The starting design was a 63-residue minibinder with three helices, modelled against tetratricopeptide repeat protein 9C from the barnacle Amphibalanus amphitrite.

Target: MAEASGTITANAKYETAFKYKQDGNEAFKAKNFKLAIRNYHKALLYIRGIDQHAVKLPAMLGNARQQRDREQRQSELTEELTGSVDALKVDTYNNLTAALLQCEDRFDLQKILEYCDEVAELSPNNQKCLFRRGQAYARAGDYEEAERCLLKARELLKEKDPAIEKLLVTCRQNLKVQHEKQRSMCRNMFGS

Starting binder: SDDDDNFAVDDDVSQEVLRKMVRRLSRERGISRAEIRAILRGLPVDDLYQLAFQFLPVLDAEA

Folding the sequences together gives this model.
Amino acid sequence: MAEASGTITANAKYETAFKYKQDGNEAFKAKNFKLAIRNYHKALLYIRGIDQHAVKLPAMLGNARQQRDREQRQSELTEELTGSVDALKVDTYNNLTAALLQCEDRFDLQKILEYCDEVAELSPNNQKCLFRRGQAYARAGDYEEAERCLLKARELLKEKDPAIEKLLVTCRQNLKVQHEKQRSMCRNMFGS
Amino acid sequence: SDDDDNFAVDDDVSQEVLRKMVRRLSRERGISRAEIRAILRGLPVDDLYQLAFQFLPVLDAEA
Repeated sequence: MAEASGTITANAKYETAFKYKQDGNEAFKAKNFKLAIRNYHKALLYIRGIDQHAVKLPAMLGNARQQRDREQRQSELTEELTGSVDALKVDTYNNLTAALLQCEDRFDLQKILEYCDEVAELSPNNQKCLFRRGQAYARAGDYEEAERCLLKARELLKEKDPAIEKLLVTCRQNLKVQHEKQRSMCRNMFGS
Repeated sequence: SDDDDNFAVDDDVSQEVLRKMVRRLSRERGISRAEIRAILRGLPVDDLYQLAFQFLPVLDAEA
């Protein structure tokens, strides 16, 4: 007998969210990035269910029965479970942004930056998050911000990361091109 | 989709769950879908996400 979402324990919500994150990872490995994105969003919905109290429908729509929206949910959130939920949230957002970066028709700079902000709230100076932020700015053509993010990500690592170094080279090359376009544009506007 | 029926949530999954919720409420309560959508649009976006979560397990159990 399945319970409504409002009566599912925090641990059961966590286990379901973890399964969706793993399903998203499998879709990602198969290069089905749209399916990966869907599964990561399902994981995040279950995670939101751990973090927030149930919402009653407005009275005009009638109320669902949930009088035992248990305060026991607070007692079910141990330090260990809270830490596991936070780690899952960080992983899910990082993997979601990686999938969004792989989809040409799903790229949205502001959305990716918002997800990176969620990670930063839980894990300040998360290296993978800074790298994803740098990738997003580079994809959007903001190579100055991309370089700034990537230099910070590099600072956090003890060893060189070839992906960071390659993207830094790309950013610097594109900055040179942008600077030359701006100089050429200025020459054309002021003289011929 | 891009029509006036979109909620303020930022992902396709939450949109789909909320649309299914609206359809179910309309059938069960006899209130038009348009009226239900108008009421839900008055909610904060975080409440819309929580409603989507509350209905997602029901949909998963039926699949």

The binder's third helix lay across the target's Leu45 and Tyr46 and met a loop at the target's His53 to Val55. Its first two helices held the continuation of that loop, out to the target's Leu61. An acidic stretch around the start of helix 1 faced the target's Arg38, His41, Arg106 and Lys111.

The structures and binding effects described here, however plausible, were all computed rather than measured. Each round mutated the working design, meaning the best one so far.

## Round 1: L43P

L43P was predicted to underperform the starting design by a wide margin. The binder's Leu43, in the loop between helices 2 and 3, only grazed the target's Pro58, yet the variant could not be placed reliably on the target. Proline restricts the backbone and may have distorted the turn between the helices. Leucine stayed.

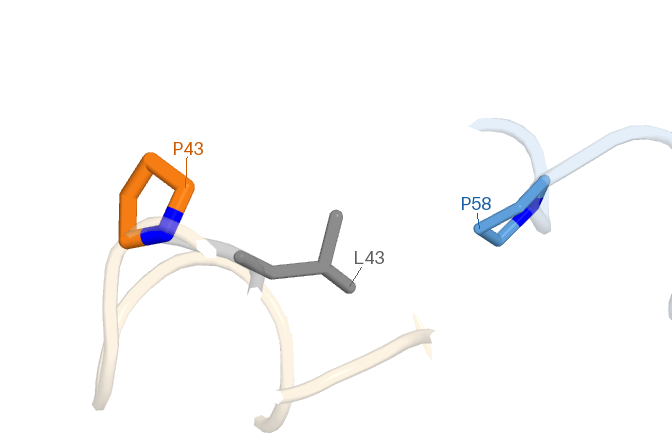
L43P overlaid on the earlier pose near the target's Pro58, with the old side chain in gray, the new one in orange and target residues in blue. Throughout, dashed lines are the polar contacts of just the one model drawn; some don't hold up in repeat predictions, and the text doesn't count them.

## Round 2: R29Y

With R29Y, the binder was expected to bind far worse. Its Arg29, in helix 1, had hydrogen-bonded to the backbone of the target's Leu61, and no trustworthy complex emerged with tyrosine. A stiff aromatic ring probably could not reproduce arginine's flexible reach, and the mutation was dropped.

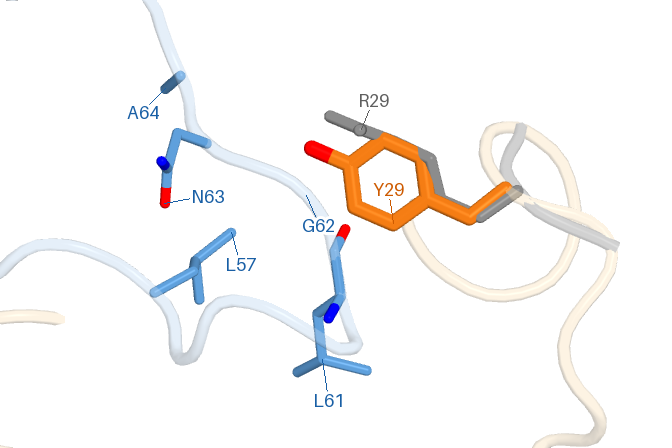
R29Y overlaid on the earlier pose, with the target's Leu57 and Leu61 to Ala64.

## Round 3: D60Q

For the D60Q variant, predicted binding was weaker than the working design's. Asp60, in the binder's helix 3, had hydrogen-bonded to the target's Tyr20 and Tyr46, while glutamine kept only the bond to Tyr20. New packing between the binder's Asp10 and the target's Tyr115 did not make up the difference. A carboxylate seemed better suited to accepting bonds from both hydroxyls, and aspartate remained.

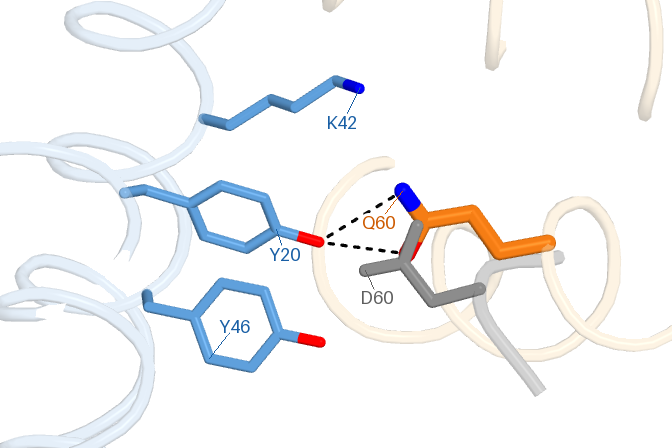
D60Q beside the target's Tyr20, Lys42 and Tyr46.

## Round 4: Q50Y

Q50Y fell far short of the working design in the predictions. The binder's Gln50, in helix 3, had nestled against the target's His53, Ala54 and Val55. The variant had no dependable binding position, perhaps because the ring was too bulky to fit beside that loop. It was set aside.

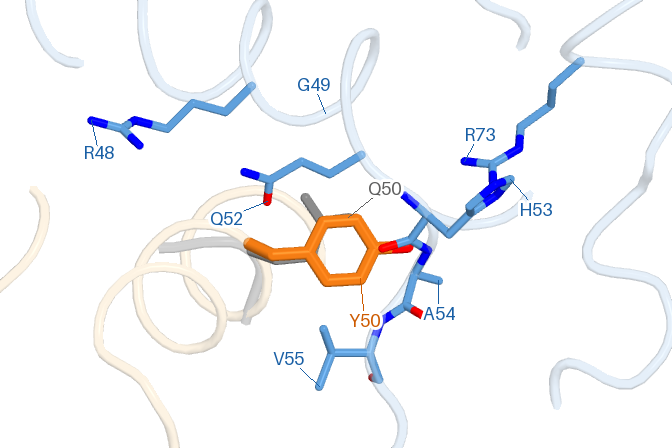
Q50Y overlaid on the earlier pose, with the target's Arg48, Gly49 and Gln52 to Val55.

## Round 5: I31V

With I31V, the binder was predicted to bind better. In the loop after its first helix, Ile31 had only brushed the target's Met60 and Leu61, whereas valine settled against both. Meanwhile the binder's Gln50 lost its packing against the target's Ala54. The smaller side chain may have let the loops sit closer in this version of the binder. I31V entered the working design.

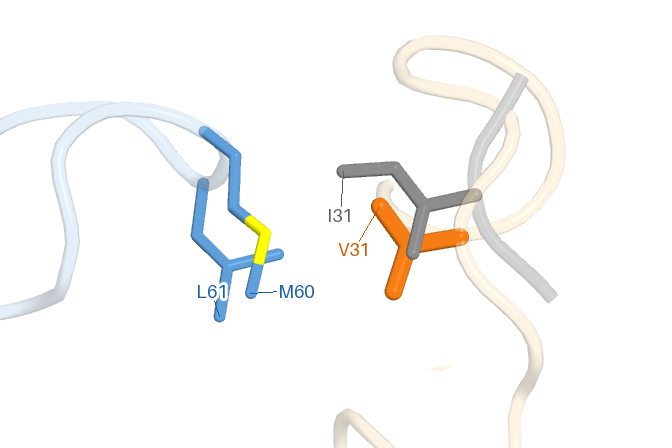
I31V beside the target's Met60 and Leu61.

## Round 6: R29E/V31I/Y49K

For R29E/V31I/Y49K, expected binding was much weaker. In the working design, the binder's Arg29 rested on the target's Leu61, its Val31 on the target's Met60 and Leu61, and its Tyr49, in helix 3, on the target's Arg48.

The variant, which gave no reliable complex, reversed a charge, undid the previous mutation and put a positive lysine where it could repel the target's Arg48. Any of these could have contributed, and none was kept.

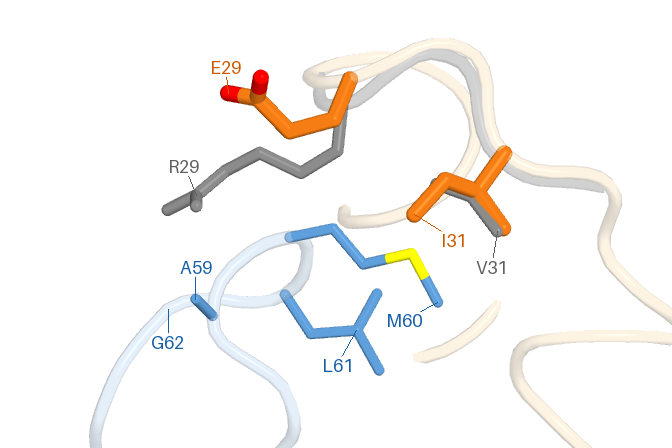
R29E and V31I overlaid on the earlier pose, with the target's Ala59 to Gly62.

## Round 7: R29L

R29L was computed to underperform the working design badly. The binder's Arg29 had been leaning on the target's Leu61, a reasonable partner for another leucine, but the variant's placement was uncertain. Hydrophobicity alone apparently could not replace arginine's length and charged tip, so arginine stayed.

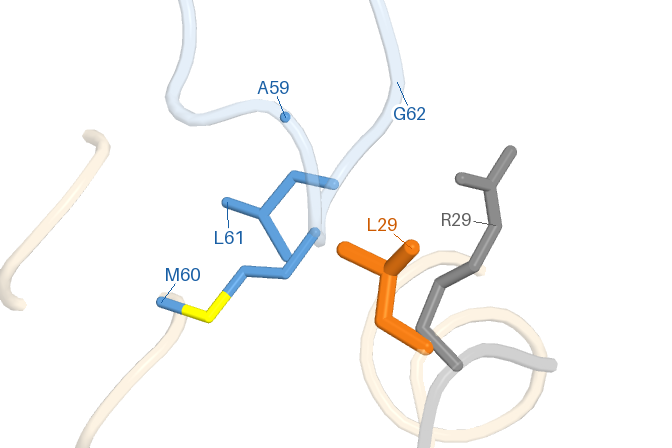
R29L overlaid on the earlier pose, with the target's Ala59 to Gly62.

## Round 8: D11E

With D11E, the binder was modelled as binding far worse. Asp11, in the loop before its first helix, lay against the target's His41, and glutamate did the same. The charge was also unchanged, so the contacts did not explain why one extra methylene cost so much. The mutation was dropped.

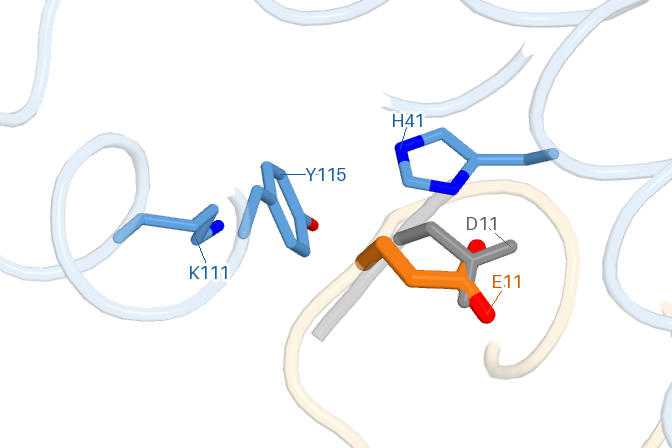
D11E with the target's His41, Lys111 and Tyr115.

## Round 9: Y49W

For the Y49W variant, binding was predicted to be weaker. The binder's Tyr49 had lain along the target's Arg48, and tryptophan kept that contact while also reaching the target's Leu45. The larger ring may have fitted less comfortably, though the contacts showed no clear penalty. Tyrosine was retained.

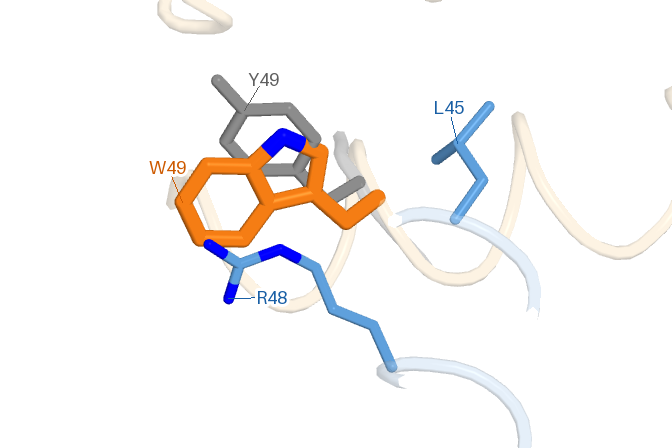
Y49W against the target's Leu45 and Arg48.

## Round 10: D12E

D12E outperformed the working design in predicted binding. At the start of the binder's helix 1, both aspartate and glutamate formed a salt bridge with the target's Arg106. The longer side chain may have given that bridge better geometry, although no new contact accounted for the gain. D12E was carried forward with I31V.

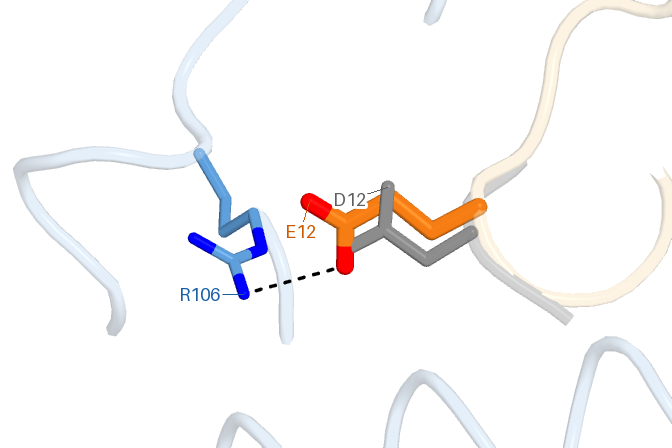
D12E beside the target's Arg106.

## Round 11: R29L

With R29L made in the updated working design, the binder was expected to bind far worse. Its Arg29 had still been resting on the target's Leu61, and leucine again left no credible binding position. The Glu12 gained elsewhere in the binder did not appear to lessen the need for arginine, which stayed.

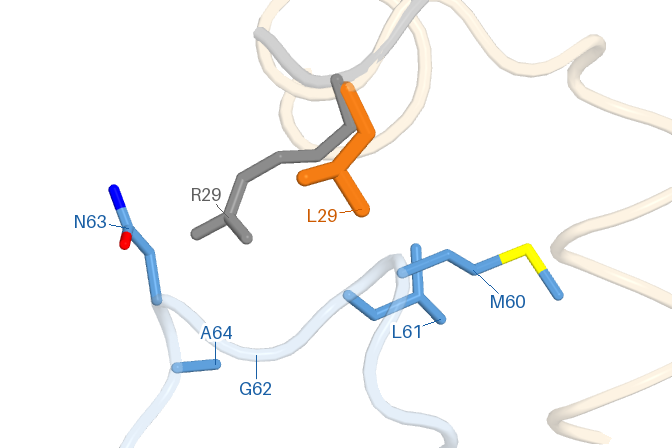
R29L overlaid on the earlier pose, with the target's Met60 to Ala64.

## Round 12: I39V/P57A/V58I

For I39V/P57A/V58I, computed binding was stronger than the working design's. In the binder's helix 2, Val39 kept isoleucine's contacts with the target's Pro58 and Leu61. In helix 3, the binder's Pro57 had pressed on the target's Tyr46, while alanine only skimmed the target's Ser5, Ile8 and Tyr46. The binder's Val58 had no stable partner, and isoleucine just reached the target's Met1.

Nearby, the binder's Gln50, Phe53 and Gln54 gained packing against the target's Val55, Leu45 and Ala54, respectively. Its Val31 eased off the target's Met60, and its Asp47 and Gln50 lost their respective hydrogen bonds to the target's His53 and the backbone of Arg48.

Removing a proline may have relaxed helix 3, but no mutation was tested alone, so none could take the credit. All three were kept.

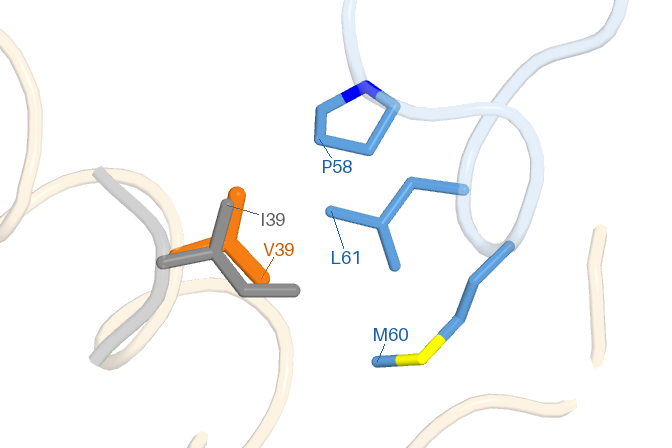
I39V with the target's Pro58, Met60 and Leu61.

## Round 13: V31I

V31I roughly matched the working design in the predictions. By now the binder's Val31 made only glancing contact with the target's Met60 and Leu61, and isoleucine sat more firmly against Met60. Valine's earlier advantage therefore seemed to depend on the surrounding sequence. With no clear gain from reverting, Val31 stayed.

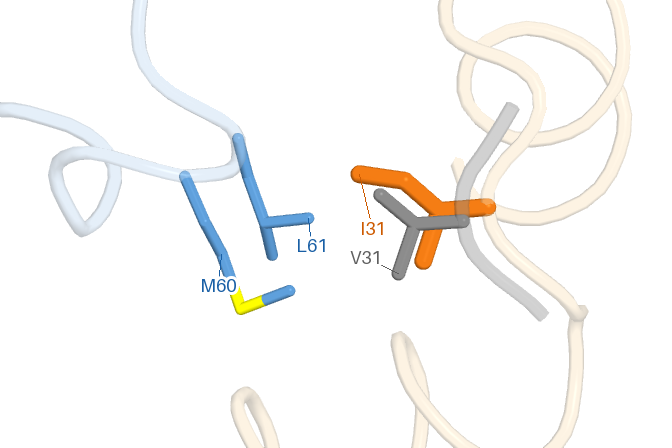
V31I beside the target's Met60 and Leu61.

## Round 14: E35S

With E35S, the binder was predicted to bind about equally well. Glu35, in its second helix, had scarcely reached the target's Met60, and serine made no lasting contact. The position probably contributed little, and the working design was unchanged.

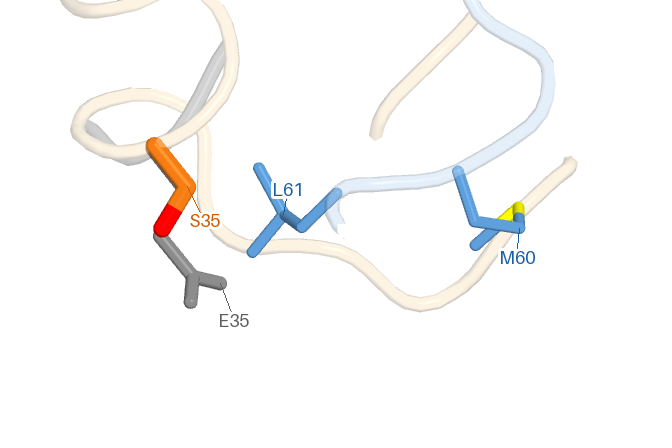
E35S near the target's Met60 and Leu61.

## Round 15: F55L

For the F55L variant, expected binding was on par with the working design's. At this spot in the binder's helix 3, phenylalanine and leucine both lay against the target's Met1, suggesting that the hydrophobic contact needed no aromatic ring. Phe55 remained.

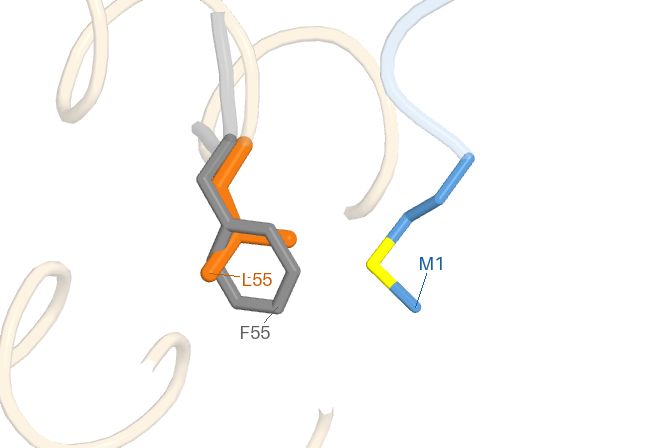
F55L beside the target's Met1.

## Round 16: D10Y/F53E/A57L

D10Y/F53E/A57L was predicted to underperform the working design. The binder's loop residue Asp10 had held the target's Lys111 through packing and a backbone hydrogen bond, despite the like charge of the target's Glu114 nearby. Tyrosine made no stable contact, and the binder's Val9 picked up a backbone bond to that lysine instead.

In helix 3, the binder's Phe53 had spanned the target's Lys13, Leu45, Tyr46 and Gly49. Glutamate formed a salt bridge with Lys13 and kept Leu45 and Gly49, but lost Tyr46. The binder's Leu57 packed against that tyrosine, which alanine had only skimmed, while its Val13 lost contact with the target's Lys42.

The new contacts may not have repaid the lost packing, though the individual effects could not be separated. The set was dropped.

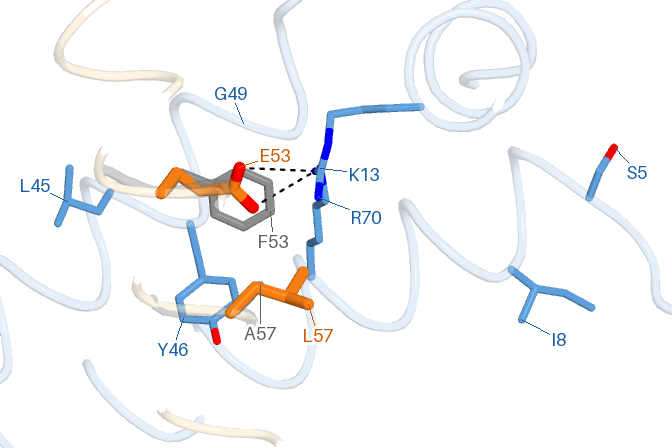
F53E and A57L with target residues including Lys13, Leu45, Tyr46 and Gly49.

## The final design

The best design overall was the one from round 12, carrying D12E/I31V/I39V/P57A/V58I. Its predicted binding was far better than the starting design's, and its interface was modelled with confidence.

Final binder: SDDDDNFAVDDEVSQEVLRKMVRRLSRERGVSRAEIRAVLRGLPVDDLYQLAFQFLAILDAEA

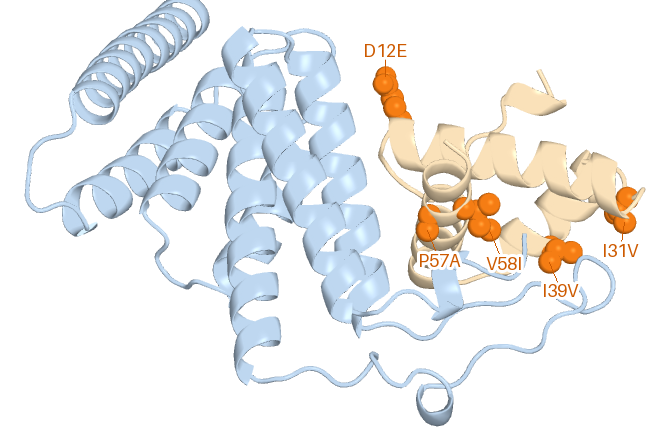
The whole final complex, with the target in pale blue, the binder in pale orange and the mutated side chains as orange spheres.

## What this target wants

The predictions favored a helix laying hydrophobic side chains, here the binder's Ala52, Phe53 and Leu56, over the patch around the target's Leu45 and Tyr46. Around this core, they preferred the binder's Asp60 between the target's Tyr20 and Tyr46, its Tyr49 along the target's Arg48, and its Gln50 against the target's His53 to Val55.

Along the target's Pro58 to Leu61, they favored aliphatic residues at binder positions 31, 36 and 39, and above all arginine at 29, which in the final model both packed against the target's Leu61 and bonded to its backbone. In the binder's acidic stretch, the preferred length depended on position: aspartate at 11 against the target's His41, but glutamate at 12 for the target's Arg106. The binder's Glu16 and Asp46, never mutated, made salt bridges with the target's Arg38 and Arg48, respectively.

Binder positions 35 and 55 tolerated the substitutions tried. The predictions argued against replacing the binder's Arg29, putting proline at 43, lengthening Asp11, swapping Asp60 for a neutral amide, or adding aromatic bulk at 49 or 50.